# Redesigning a minibinder against a terminase

The target was a terminase from Gammaproteobacteria.

Target sequence: MKPEHLALLRNKQWRLNNLYWITDKEGRPVRFKMTPEQSEYFDGIHNRNIILKARQLGFTTEVCIIQLDAAIFESAKCALIAHTLPDAKRLFREKIKYAYERLPDEIKAANPASNDSAGELVFSKGGSVTVSVSFRGGTLRYLHVSEFGKICAKQPEKAREIVTGAFEAV

Starting binder: MKKDQIINVDIDLTDEQIEKFLKLLKNPKKGRKKVKKMMKDVFKAMGLEDIDPDDMKFKFSIKGKGNSIIVNFGDDDENHDPKKRR

Predicted starting complex, target first:
């Protein structure tokens, strides 16, 4: 790997905009690059963040890529909670696994997956990404709750359990 | 708040709701007051009614951009930069 590329790999914003493949609306592979809205979210991230948004803005894709990046390059333990199990499995397969599998072989070899299942990637250096409908246990650095308005409206007991579990994990 | 932990929640709104909030944010006195009231309702729905947006410990930043409204909050560390910790 060229020395100038090694310096770029230390830059999180460069990695997010250059390393990851996603699919477009037609299912075609495209390189992930943050839109202006996604960049505003990234630049403003704090300990707690609430995103009130129209649908189809790509924030879920961005969160998946940010968590994968943090798990690989920061050894962070990351979780994304979806409101249904089919959605959780779809997000994991279509966003996280898709991007991971298409990373350069050198990056994958430097931190190989020690657990590669249908809803979890665990990396040899200790980072992980889990996408599920609930989370219990473990210390998390990153947590994202997707479509929380739907969870609150349709499953208020699950919404309470998610909040309680998330705060105990974090 | 604990450590360098980052918690995100997203909530889908209709285009009409987003446009209403963006319009309110253009009037900083009235718009921010109404958005803060709505955030209180969001916190209550999330089971976080113990968190008071008017608590001086929490610093709220509210920004409208495109078709989204982003609310950030945390400790009162103005030198805090989440990008440095990632």
């Amino acid at each position: 790997m060229k020395p100038e590329h090694l310096a770029l790999l230390r830059n999180k914003q460069w990695r997010l905009n250059n390393l990851y493949w996603i699919t477009d609306k037609e299912g075609r592979p495209v390189r992930f690059k943050m839109t202006p809205e996604q960049s505003e979210y990234f630049d403003g991230i704090h300990n707690r963040n609430i995103i009130l948004k129209a649908r189809q803005l790509g924030f879920t894709t961005e969160v998946c890529i940010i968590q994968l990046d943090a798990a690989i390059f920061e050894s962070a333990k990351c979780a994304l909670i979806a409101h249904t199990l089919p959605d959780a499995k779809r997000l994991f397969r279509e966003k996280i696994k898709y991007a991971y599998e298409r990373l350069p072989d050198e990056i994958k070899a430097a931190n190989p997956a020690s657990n590669d299942s249908a809803g979890e990637l665990v990396f040899s250096k200790g980072g992980s990404v889990t996408v599920s409908v609930s989370f219990r246990g473990g210390t998390l650095r990153y947590l994202h709750v997707s479509e929380f308005g739907k969870i609150c409206a349709k499953q208020p007991e699950k919404a309470r359990e998610i909040v309680t579990g998330a705060f105990e994990a974090v | 708040m604990k450590k360098d932990q980052i918690i995100n929640v997203d909530i889908d709104l209709t285009d009409e709701q987003i446009e209403k909030f963006l319009k309110l944010l253009k009037n900083p006195k009235k718009g921010r007051k109404k958005v803060k009231k709505m955030m209180k309702d969001v916190f209550k729905a999330m089971g976080l009614e113990d968190i008071d947006p008017d608590d001086m410990k929490f610093k709220f930043s509210i920004k409208g951009k495109g078709n989204s409204i982003i609310v950030n909050f945390g400790d009162d560390d103005e030198n805090h930069d989440p990008k440095k910790r990632r």

All structures and binding outcomes here were computed, not measured.

Candidate 1. S68F changed a serine on the binder's third strand that rested against target K53. The change was predicted to stabilize binding. The phenylalanine kept K53 and also reached target E37, E40, Y41, L57 and F59, so its ring probably filled a partly aromatic surface that serine had left uncovered. This became the running best.

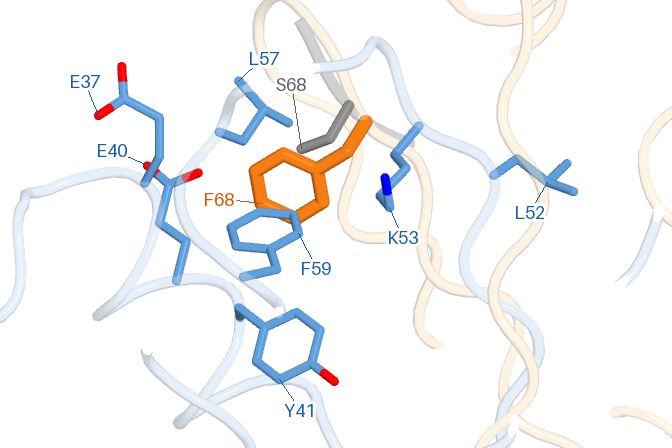
S68F, with the old side chain in gray, the new one in orange and target residues, including Y41, K53, L57 and F59, in blue. Each close-up shows one of several predicted models, with close polar atoms joined by dashes; the description keeps to bonds found in a majority of the models.

Candidate 2. L13I changed a loop leucine that touched target L52 and shared a backbone hydrogen bond with K53. Put simply, the binder was expected to stick just as before. Isoleucine preserved both interactions, suggesting that either greasy shape suited the spot. The leucine stayed.

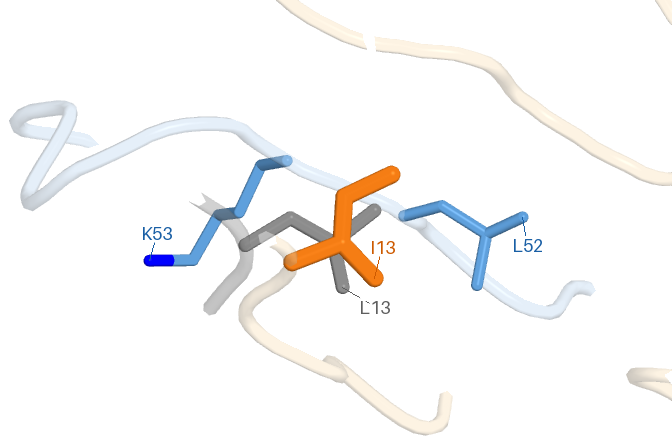
L13I beside target L52 and K53.

Candidate 3. M39E changed a methionine in the binder's second helix that lay against target I50. The result was a weaker predicted hit than the running best and was dropped. Glutamate made no lasting contact with the target, likely because a charge is costly beside a hydrophobic surface.

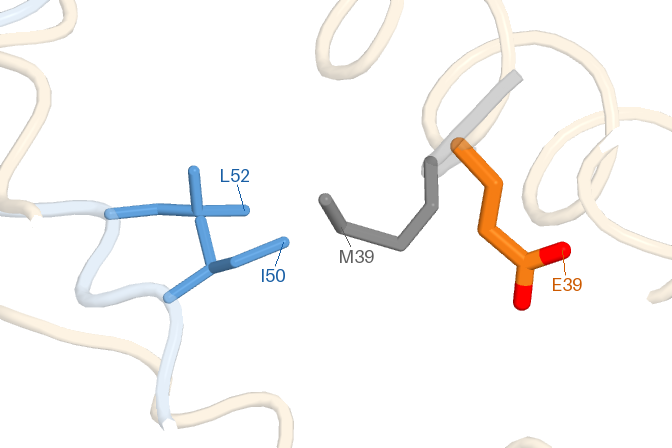
M39E near target I50 and L52.

Candidate 4. I18L changed an isoleucine in the binder's first helix that touched target K53. The computed verdict was stabilizing. Leucine met target A54 instead, while binder N67 gained a hydrogen bond to target E37 and binder F68 reached target I51. Moving the side chain's branch point may have let the neighboring strand settle better. I18L joined S68F in the running best.

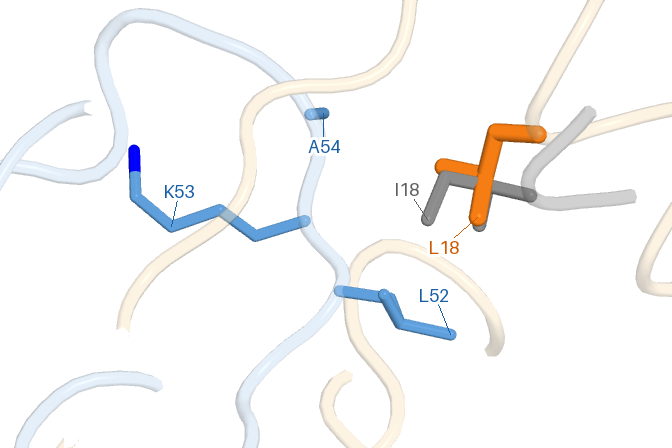
I18L with target L52, K53 and A54.

Candidate 5. K84N changed a lysine in the binder's tail that had no regular partner on the target. Predicted grip was unchanged. Asparagine found no partner either, and small gains at binder P82 and K83 apparently counted for little. The change was not kept.

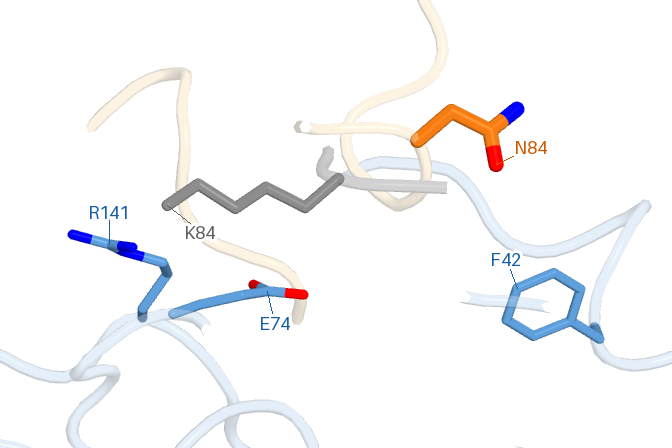
K84N with target F42, E74 and R141.

Candidate 6. L13I was tried again, now alongside I18L, at the loop leucine touching target L52 and bonded to the K53 backbone. The modelled hit was comparable to the running best. Isoleucine again held both interactions, which probably explained the tie despite some reshuffling elsewhere. The leucine was retained.

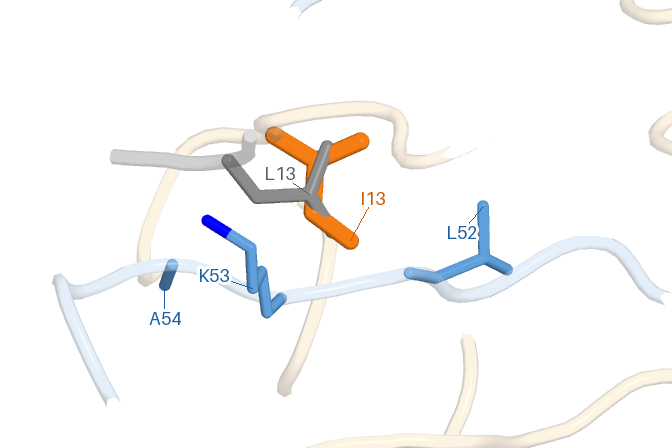
L13I with target L52, K53 and A54.

Candidate 7. D12I changed an aspartate at the end of the binder's first strand that formed a salt bridge with target K53, touched R55 and sat near the like-charged E147. The change was predicted to be strongly destabilizing. Isoleucine touched the same residues but could not hydrogen-bond with their side chains, so it likely shielded charged groups from water and gave nothing back. It was discarded.

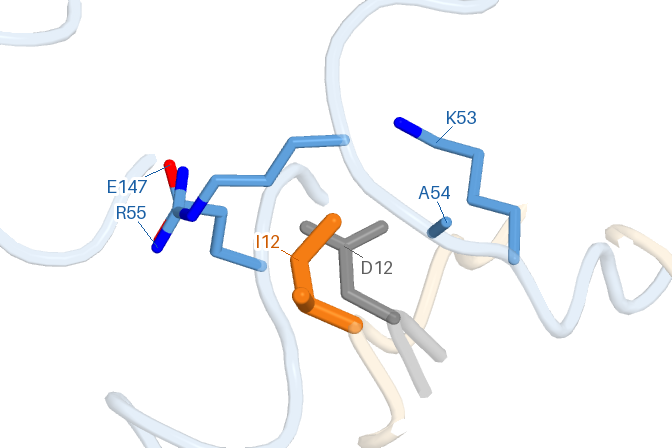
D12I among target K53, R55 and E147.

Candidate 8. K3F changed a lysine near the binder's N-terminus whose backbone hydrogen-bonded to target N47. This binder was expected to stick less tightly. The ring leaned on target H46 and N47, but the backbone bond disappeared, perhaps a poor trade on this polar loop. The lysine stayed.

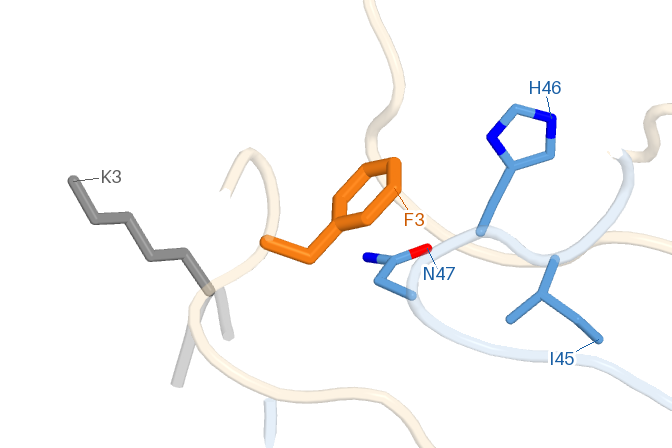
K3F near target I45, H46 and N47, with the old binder laid onto the new pose.

Candidate 9. D75I changed a binder loop aspartate with no consistent target contact. The predicted hit matched the running best. Isoleucine also stayed clear of the target, so the extra hydrophobicity presumably had nothing to act on. It was not adopted.

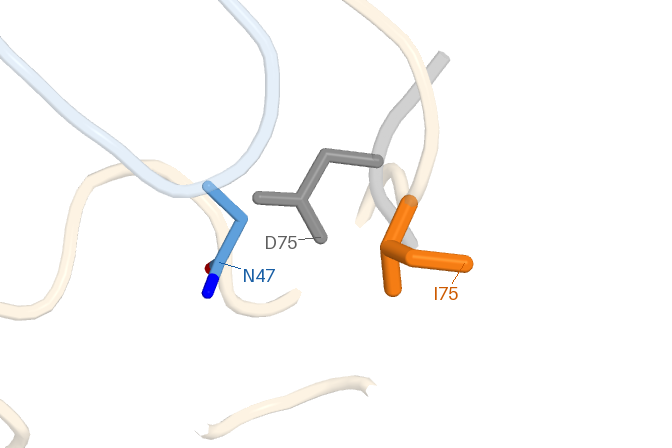
D75I with target N47.

Candidate 10. D12S returned to the first-strand aspartate that paired with target K53 near R55 and E147. The computed effect on binding was neutral. Serine hydrogen-bonded to both K53 and E147, giving up the salt bridge but also the repulsion. Taken with D12I, this suggested that the site needed a polar group more than a charge. The aspartate remained.

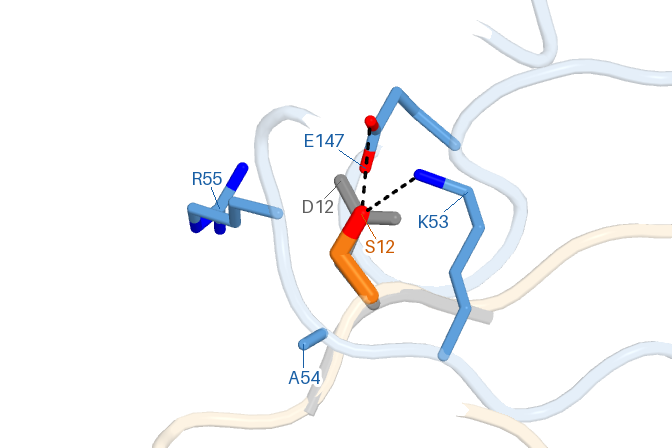
D12S among target K53, R55 and E147.

Candidate 11. A45K changed an alanine in the binder's second helix that only grazed target C152 and A159. The binder was predicted to hold on as before. Lysine formed no persistent contact and may simply have pointed into solvent. The running best stood.

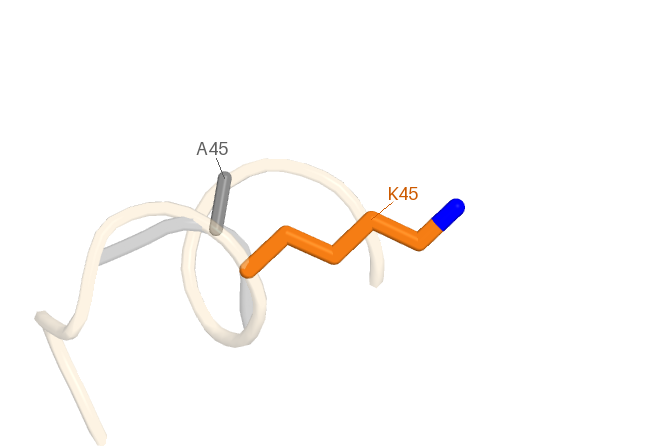
A45K, with the old binder laid onto the new pose and no target residue close enough to draw.

Candidate 12. F21H changed a phenylalanine in the binder's first helix that rested on target L52. It gave a predicted hit on a par with the running best. Histidine lost that contact, which was perhaps dispensable because binder I11 and L13 also covered L52. The change was set aside.

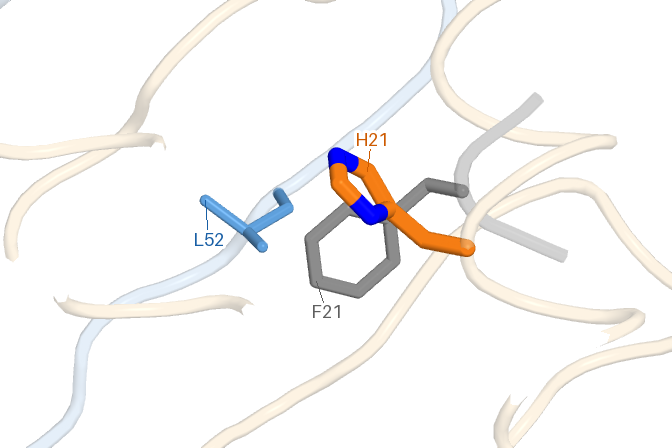
F21H near target L52.

Candidate 13. D10I changed an aspartate on the binder's first strand that hydrogen-bonded to target Y41 and H144, touched K53, and paired with the backbone of V145 and F148. The modelled verdict was destabilizing. Isoleucine kept the backbone pairing and reached target I51, F59 and T60, but the side-chain hydrogen bonds vanished and the binder shifted position. Since the Y41 bond had also disappeared in neutral candidates, the lost H144 bond or the shift was the likelier cause. D10I was dropped.

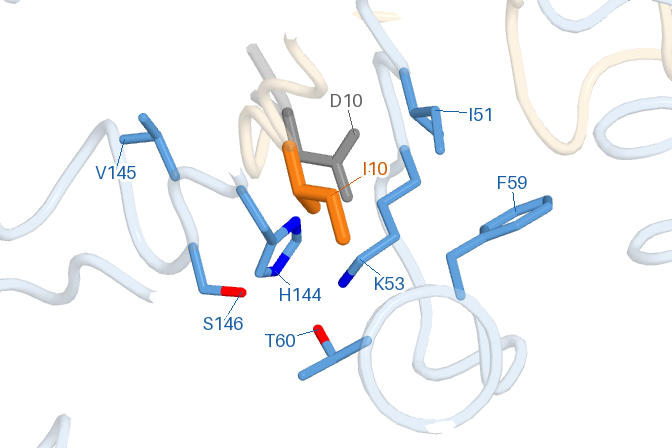
D10I with target I51, K53, F59, T60 and H144.

Candidate 14. R86Y changed the binder's last residue, an arginine that did not settle against the target. Put simply, the binder was predicted to stick more tightly. Tyrosine made no lasting contact either, although binder D4, I7 and M56 gained contacts with target R141, F167 and V170, respectively. The contacts did not reveal how the change caused this. R86Y was carried into the running best.

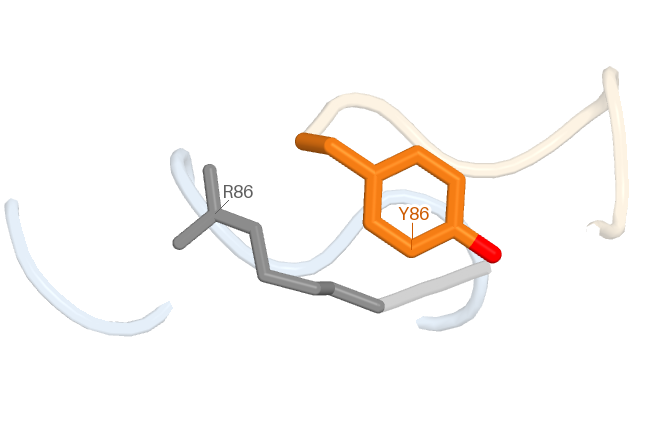
R86Y, with the old binder laid onto the new pose and no target residue close enough to draw.

Candidate 15. Q5N changed a glutamine just before the binder's first strand that hydrogen-bonded to target N47, R48 and L140 and touched R141. The predicted hit was weaker than the running best. Asparagine kept those partners but bonded to R48 through backbone, while binder I7 lost target A166 and binder M56 lost V170. The shorter side chain may have pulled this region slightly out of place. The glutamine stayed.

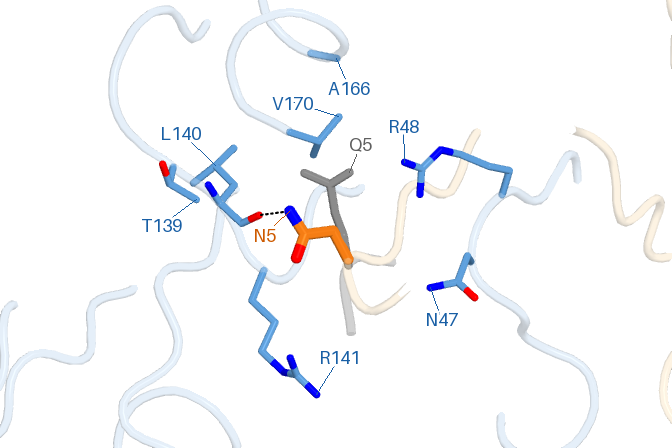
Q5N with target N47, R48, L140 and R141.

Candidate 16. R85Q changed an arginine in the binder's tail that lay against target E74. The change was computed to be neutral for binding. Glutamine kept the contact, suggesting that it did not depend on a positive charge. R85Q was not kept.

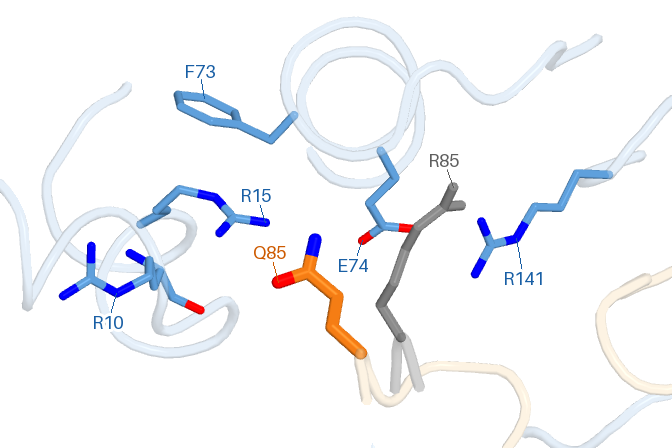
R85Q with nearby target residues, including E74 and R141.

The overall best was candidate 14, combining S68F, I18L and R86Y. It was predicted to bind far better than the starting design, with a confidently modelled interface.

Final binder: MKKDQIINVDIDLTDEQLEKFLKLLKNPKKGRKKVKKMMKDVFKAMGLEDIDPDDMKFKFSIKGKGNFIIVNFGDDDENHDPKKRY

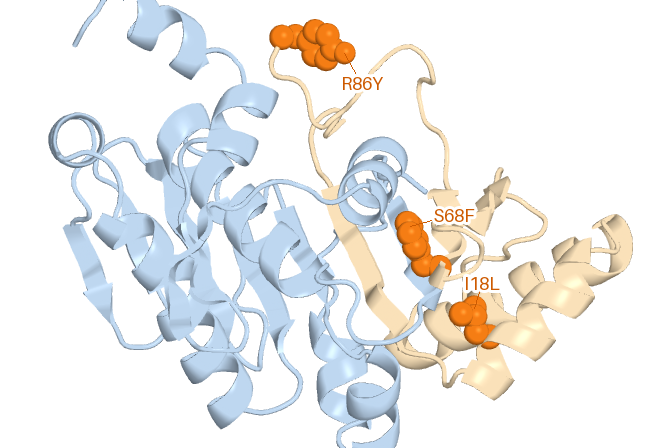
The final complex, with the target in pale blue, the binder in pale orange and the side chains that differ from the start as orange spheres.

The predictions favored a binder built on strand pairing. Binder residues 6–11 ran between target N47–K53 and R141–F148, while residues 67–73 paired with the other side of target R48–A54. Hydrophobic side chains at binder I7, V9, I11, L13, M46 and F73 covered target I50, L52, F148 and F167. On that framework, the models preferred an aromatic ring at 68 against target Y41, L57 and F59, leucine at 18, and glutamine over asparagine at 5. They also favored tyrosine at 86, for unclear reasons.

Polar sites were best served by polar partners: aspartate at binder position 10, facing target H144, and aspartate or serine at 12, between target K53 and E147. The predictions argued against isoleucine at 10 and especially at 12, phenylalanine at 3, and a negative charge at 39 beside target I50. The changes tried at binder positions 13, 21, 45, 75, 84 and 85 made little predicted difference.